The target was the Elongation factor P C-terminal domain-containing protein from bacteria.

Target sequence: MAVLSYNEILPKCIITYNNEPYEVLSSHIFRMQMRKPVNQTKLRHLVSGKVIEISFHQNETMNEAEVDTMQAVYLYTNKGESWFAEVGNLKNRFSFPEEVVHDKVQWLISNSVVEVLTHEEKPMTIKISVKVDLEVKDSPPAVKGNTVSGGSKLAELVSGAKIQVPLFINTGDIVRINTDTGLYTERVEKA

Starting minibinder: SDAEFIAAKEILEIIKKNAKSEENKKEVERLLAEVEKYQSLGMEEHEDELWDMAEKAFLLVLGEQ

Predicted structure:
């Protein structure tokens, strides 16, 4: 169990706040002249998915939550729940509310393997690679005069996610996404 | 129970959909047929065998990646 100073409470950390695990979504450290620095954060409760805004001052510390990991396979999302099964023990099925995991699950296809973070043997959230390669399911023809969007178009990936891609991207191409930003980075393979 | 058969079939269908080779796809289809046979015969005491079949199919398709 690590004790985090106010300025170590950064995105991707899991902390214990009010005796419950939260994921840090964003962090902004600022300092008013002649005053102590403040880390303004957004925290997501891992169980409820509720987002709160908490500022941590220079003398404040938080415990990093003690979490374990396991591998799981993504099954599907249905009726607001994203379902997974434990690798090596597929009868152990569990779900997360879609609002908790959507920012990660949108980049997955069924049968993708992910890391699942657990706390006291309860699945809390998933962890995926920052780089994901996905096939383009539908890339519309470039539209003349689409310069307002900076020479990009909206394409649908096989995972169901829709992203802005360069106009030269075609259906069947494999594209790389930064899952932290949600942005196209490059074409990995031409159809 | 019938719920375990349904769950195992759902997982096997997902694995089949993601199989790349025709050989592996045929093997997953065979495992699906076996689960359906167990279900039709009411072989509820063989639930562990259902999950063994699902694990076998998963590992087979995972090896393609």
């Amino acid at each position: 169990m690590a004790v985090l100073s106010y300025n170590e409470i950064l995105p991707k950390c899991i902390i214990t706040y009010n005796n419950e695990p939260y994921e840090v979504l964003s962090s902004h450290i600022f300092r008013m002249q002649m005053r102590k620095p403040v880390n303004q954060t957004k925290l997501r409760h891992l169980v409820s998915g509720k987002v709160i805004e908490i500022s941590f001052h220079q003398n404040e510390t938080m415990n990093e939550a003690e979490v374990d990991t396991m591998q799981a396979v993504y099954l599907y999302t249905n009726k607001g729940e994203s379902w997974f099964a434990e690798v090596g023990n597929l009868k152990n099925r569990f779900s997360f509310p879609e609002e908790v995991v959507h920012d990660k699950v949108q980049w997955l296809i069924s049968n993708s393997v992910v890391e699942v973070l657990t706390h006291e043997e309860k699945p809390m959230t998933i962890k995926i690679s920052v780089k994901v390669d996905l096939e383009v399911k539908d890339s519309p023809p470039a539209v003349k005069g689409n310069t307002v969007s900076g020479g990009s178009k909206l394409a649908e990936l096989v995972s169901g996610a829709k992203i802005q891609v360069p106009l030269f991207i075609n259906t069947g191409d494999i594209v790389r996404i930064n899952t932290d930003t949600g942005l196209y980075t490059e074409r990995v393979e031409k159809a | 129970s019938d719920a375990e058969f349904i769950a195992a079939k759902e997982i096997l269908e997902i694995i089949k959909k993601n199989a790349k080779s025709e050989e592996n796809k045929k093997e997953v289809e065979r495992l699906l047929a076996e689960v359906e046979k167990y279900q039709s015969l009411g072989m509820e005491e063989h639930e562990d065998e259902l999950w063994d079949m699902a694990e076998k199919a998963f590992l087979l398709v995972l090896g393609e990646q």

All structures and binding outcomes here were computed predictions, and none was measured in an experiment.

Trial 1 made two replacements in helix 3 of the starting binder, H46F and W51Y. H46 had no steady target contact, while W51 rested on target L90 and K91. Against the target, the pair was a predicted regression from the start, which remained the current lead. The variant could not be placed reliably, and neither replacement could be singled out as the cause.

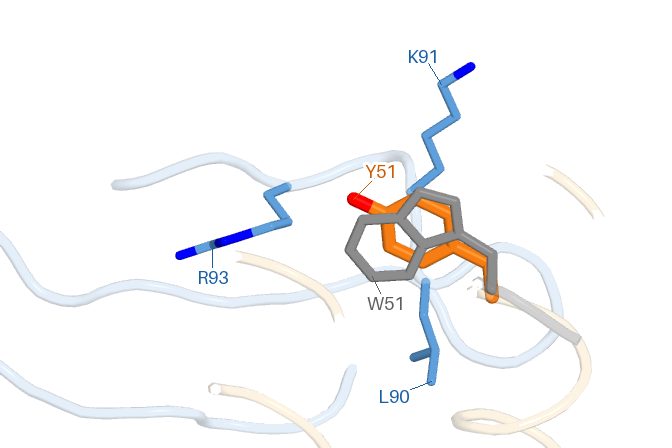
W51Y near target L90, K91 and R93, with the old side chain in gray, the new one in orange and target residues in blue. Dashes in these pictures mark polar contacts in a single prediction; the description keeps to bonds found in a majority of the models.

Trial 2 made F58H in helix 3, where the phenylalanine lay against target V73, V87, N111 and V113. Should the binder carry this replacement alone, its affinity was expected to fall. No dependable binding arrangement emerged. In this background, the smaller, more polar ring may have covered the valines less well.

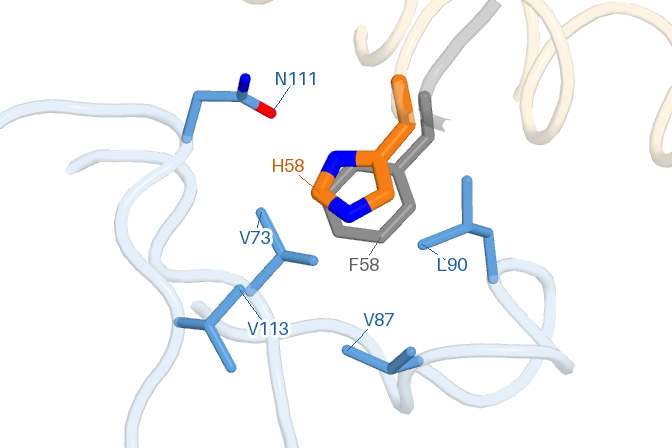
F58H among target V73, V87, N111 and V113.

Trial 3 combined E10V and I14F in helix 1. Binder E10 had hydrogen-bonded to target Y76, and binder I14 had touched target L75 and Y76. Predicted binding after these replacements was far weaker, and the binder's position was uncertain. Valine could not supply the side-chain hydrogen bond, but that effect could not be separated from the added bulk at position 14.

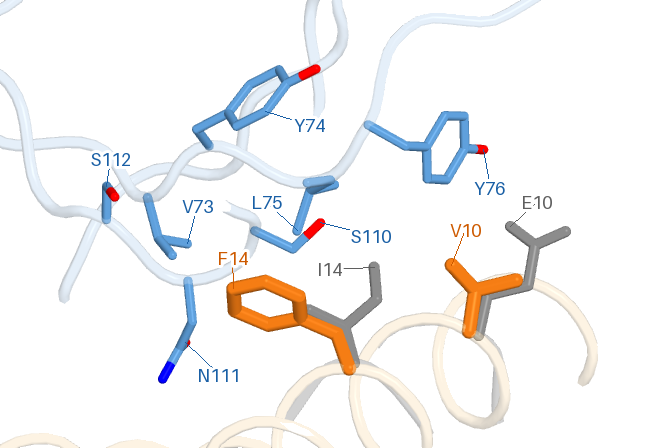
E10V and I14F, overlaid on the earlier design's pose, near target L75, Y76 and N111.

Trial 4 paired E55K with F58D in helix 3. Binder E55 had hydrogen-bonded to the backbone of the target loop at G88, N89 and L90, while binder F58 had covered the patch around target V73 and V87. With both replacements, the modelled complex seemed much more loosely bound and had no trustworthy geometry. Lysine probably failed to replace a hydrogen-bond acceptor, and aspartate would have brought a charge to a largely nonpolar patch.

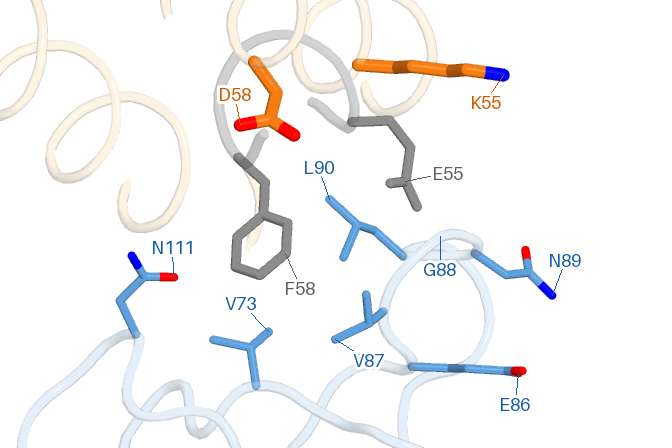
E55K and F58D beside target V73, V87, G88, N89 and L90.

Trial 5 introduced A7Y in helix 1 and E55H in helix 3. The alanine had only grazed target R93, whereas the glutamate had held the target's G88–L90 backbone. This entry was computed as a large regression from the current lead. With no reliable structure, both crowding by tyrosine and loss of the carboxylate remained possible explanations.

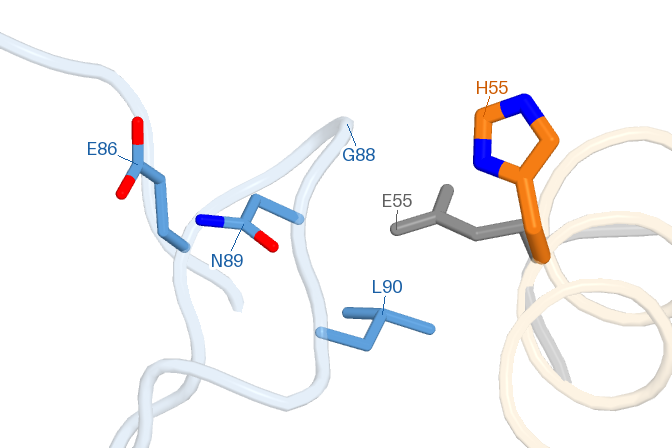
E55H, overlaid on the earlier design's pose, beside target G88, N89 and L90.

Trial 6 made E10Y, replacing the helix 1 glutamate that hydrogen-bonded to target Y76. Should the binder carry it, affinity was predicted to hold steady, and the replacement was not kept. The tyrosine packed against target Y76, while binder E55 lost its hydrogen bonds to the backbone of target N89 and L90. The new aromatic contact may have roughly offset the lost polar ones.

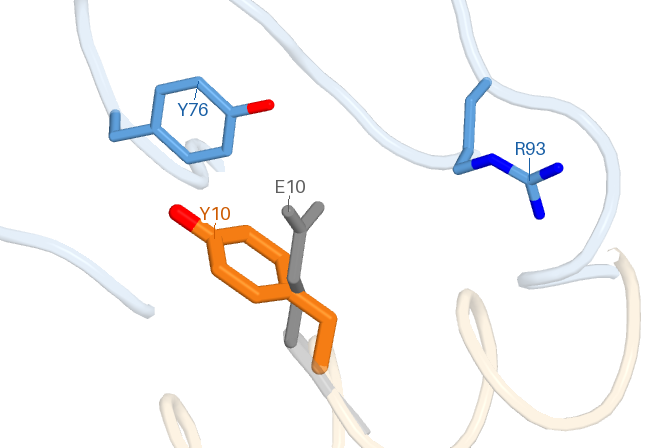
E10Y with target Y76 and R93.

Trial 7 placed I14W in helix 1, where isoleucine had leaned on target L75 and Y76. Binding after I14W was predicted to be weaker. The new contacts could not be established, but the large indole may have been hard to accommodate there.

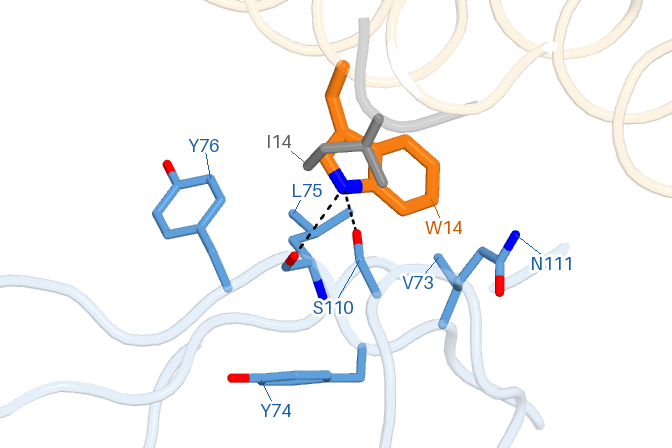
I14W near target V73, L75, Y76 and N111.

Trial 8 combined W51Y and E55D in helix 3. The tryptophan had contacted target L90 and K91, and the glutamate the target's G88–L90 backbone. With this pair, the modelled complex seemed about as tightly bound, so the current lead stayed. Binder Y51 kept the packing and added a hydrogen bond to target R93, while binder D55 bonded to the backbone of target N89 and L90. Target R93 also gained a salt bridge with binder E4 and lost contact with binder I11. The replacements could have been individually neutral or could have cancelled each other.

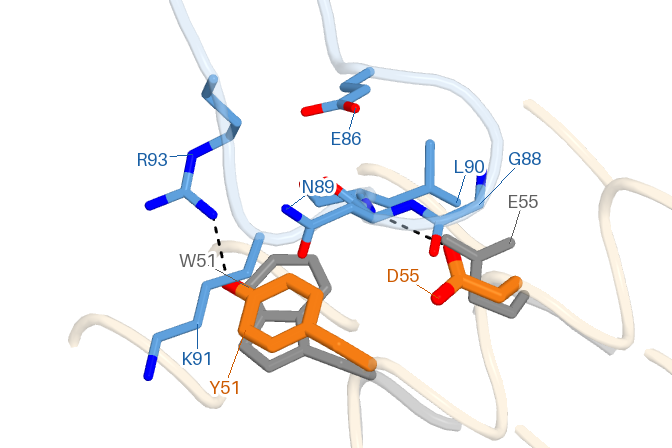
W51Y and E55D along target G88, N89, L90, K91 and R93.

Trial 9 made W51I and F58W in helix 3. The old residues had covered, respectively, target L90 and K91 and the patch around target V73 and V87. Against the target, this entry was a large predicted step back from the current lead. No credible pose resulted. Shrinking one side chain and enlarging the other may have spoiled the fit of the helix face.

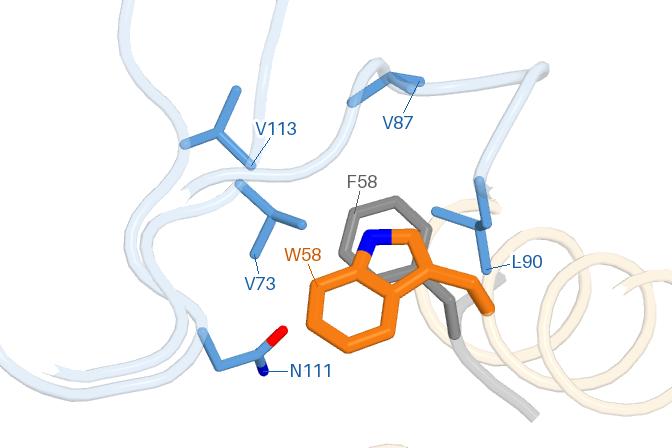
F58W among target V73, V87, N111 and V113.

Trial 10 made E55V alone, at the helix 3 residue bonded to the target's G88–L90 backbone. Should the binder carry valine there, its affinity was expected to fall sharply. The complex had no well-defined arrangement. Valine's side chain cannot accept hydrogen bonds, so the result suggested that this loop needed a polar partner.

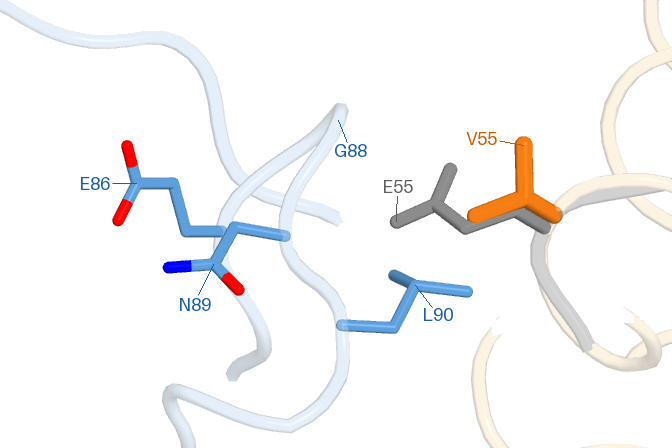
E55V, overlaid on the earlier design's pose, beside target G88, N89 and L90.

Trial 11 made E55D alone, at the same glutamate, which had also packed against target G88 and L90. Predicted binding after E55D was far stronger, and this variant became the current lead. The aspartate nestled against target G88 and N89 and hydrogen-bonded to the L90 backbone, while binder E4 gained a salt bridge with target R93. Although some backbone bonds were lost, the shorter acid may have let the binder seat better. The comparison also implied that W51Y had cancelled this benefit in trial 8.

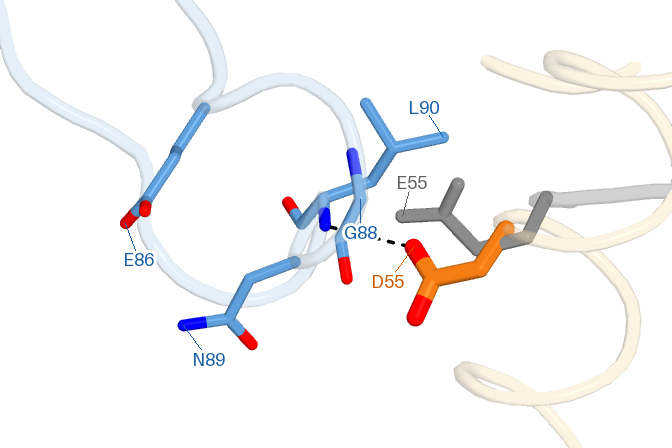
E55D with target E86, G88, N89 and L90.

Trial 12 added I11Q in helix 1 and A54V in helix 3 to the current lead, now carrying D55. The isoleucine had sat against target L75, L90 and R93, and the alanine had just brushed L90. With these replacements, the computed complex seemed far more loosely bound, and its geometry was unresolved. A polar amide between leucines was a plausible cause, as was the extra bulk of valine.

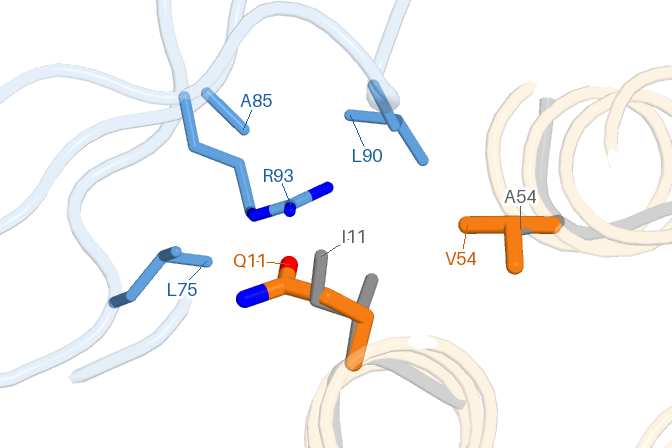
I11Q and A54V, overlaid on the earlier design's pose, near target L75, L90 and R93.

Trial 13 made A7L in helix 1, where the current lead's alanine packed against target R93. This entry was a predicted regression. Leucine still touched R93, but that arginine lost both its salt bridge with binder E4 and its contact with binder W51. The larger side chain probably nudged it away from those partners.

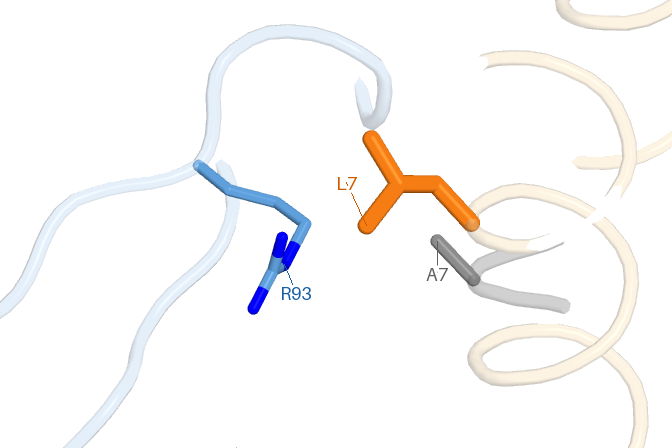
A7L beside target R93.

Trial 14 made L62F in helix 3, at a leucine in marginal contact with target V113. Should the binder carry L62F, its affinity was predicted to drop. The phenylalanine rested on target N111, and binder N18 gained a hydrogen bond to the same residue. These added contacts did not explain the decline.

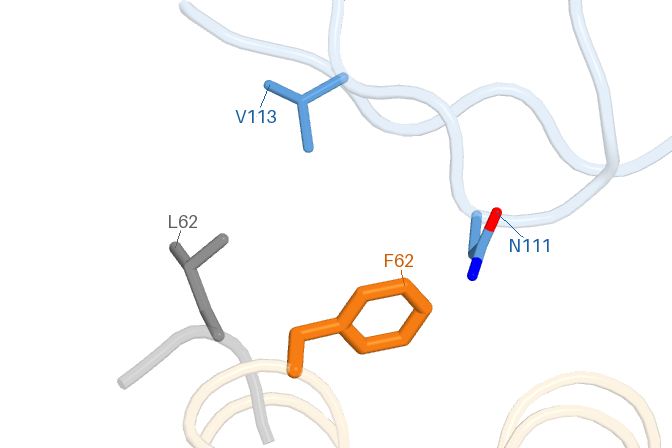
L62F with target N111 and V113.

Trial 15 combined I14F in helix 1 with F58H in helix 3. In the current lead, the isoleucine touched target L75, S110 and N111, and the phenylalanine touched target V73 and V87. Binding after the pair was predicted to be stronger, and both joined D55 in the current lead. Binder F14 packed against target V73, L75 and N111, while binder H58 met target V73 and L90 and hydrogen-bonded to N111. Binder N18 gained a hydrogen bond to target S110, and binder L62 reached target V87. Binder A7 and E10 lost their respective contacts with target R93 and Y76.

F58H had lowered predicted binding in the starting design, as had I14F together with E10V, so context appeared to matter. The ring at position 14 may have taken over nonpolar packing and left histidine free for a polar role, though D55 could also have contributed.

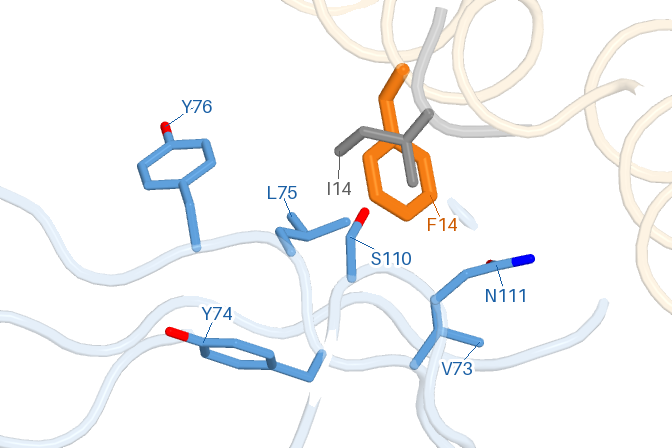
I14F near target V73, L75, S110 and N111.

Trial 16 made W51Y in helix 3 and Q65L in the binder's tail. The tryptophan now lay across target L90, K91 and R93, and the glutamine only skimmed target N111. With both replacements, the modelled complex seemed much more loosely bound than the current lead. No pose was dependable. Losing the indole was a likely contributor, given trials 8 and 11, but Q65L was not tested separately.

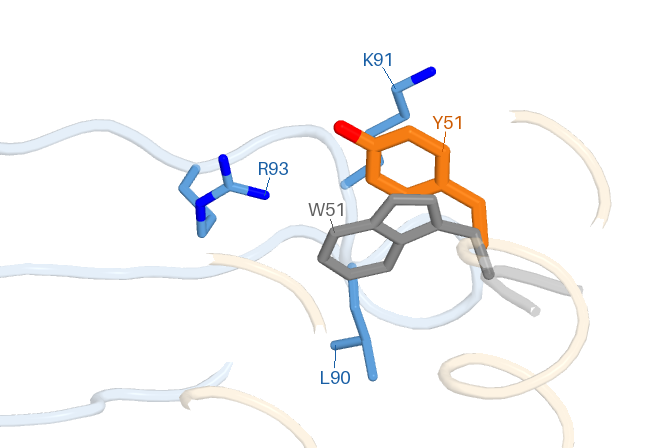
W51Y, overlaid on the earlier design's pose, with target L90, K91 and R93.

Trial 17 made W51F alone, changing the same tryptophan over target L90, K91 and R93. Against the target, this entry was a large computed regression from the current lead. Phenylalanine still touched L90 and K91 but no longer R93, and binder L62 lost its contact with target V87. The smaller ring apparently could not span the surface that the indole had covered.

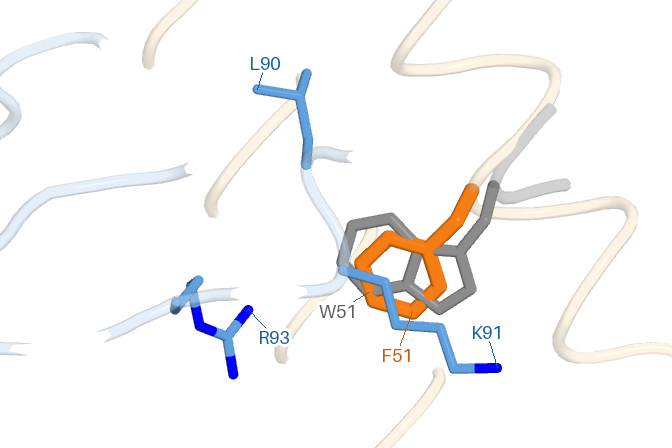
W51F with target L90, K91 and R93.

The best design overall came from trial 15 and carried I14F, E55D and F58H. It was predicted to bind far better than the start, with a confidently modelled interface.

Final sequence: SDAEFIAAKEILEFIKKNAKSEENKKEVERLLAEVEKYQSLGMEEHEDELWDMADKAHLLVLGEQ

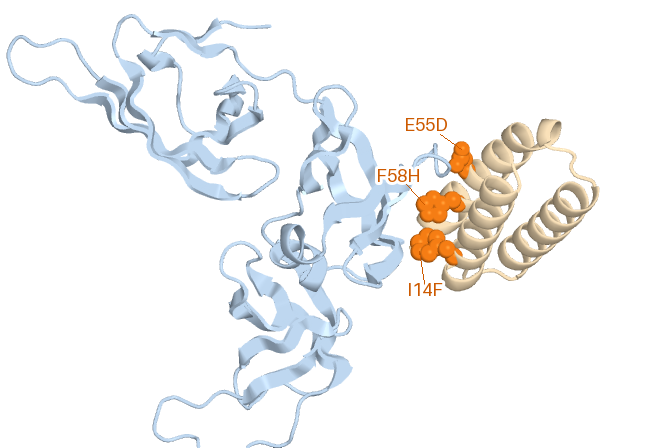
The whole final complex, with the target in pale blue, the binder in pale orange and the side chains that differ from the start as orange spheres.

Taken together, the predictions favored a nonpolar core on binder helices 1 and 3. It consisted of aliphatic I11 against target L75, L90 and R93, aromatic F14 against target V73, L75 and N111, the broad W51 ring across target L90, K91 and R93, and L62 on target V73 and V87. The clearest single gain came from a short acid, binder D55, facing the target's G88–L90 loop. Binder H58, bonded to target N111, was favored in the company of F14 and D55. Binder N18 hydrogen-bonded to target S110 and binder D48 formed a salt bridge with target K91, though neither position was varied.

The predictions argued against smaller rings at binder position 51, tryptophan at 14, added bulk at 7 or 62, and giving up the acid at 55. Variants with glutamine at 11, or aspartate or tryptophan at 58, were also disfavored, although each carried a second replacement that may have shared the blame.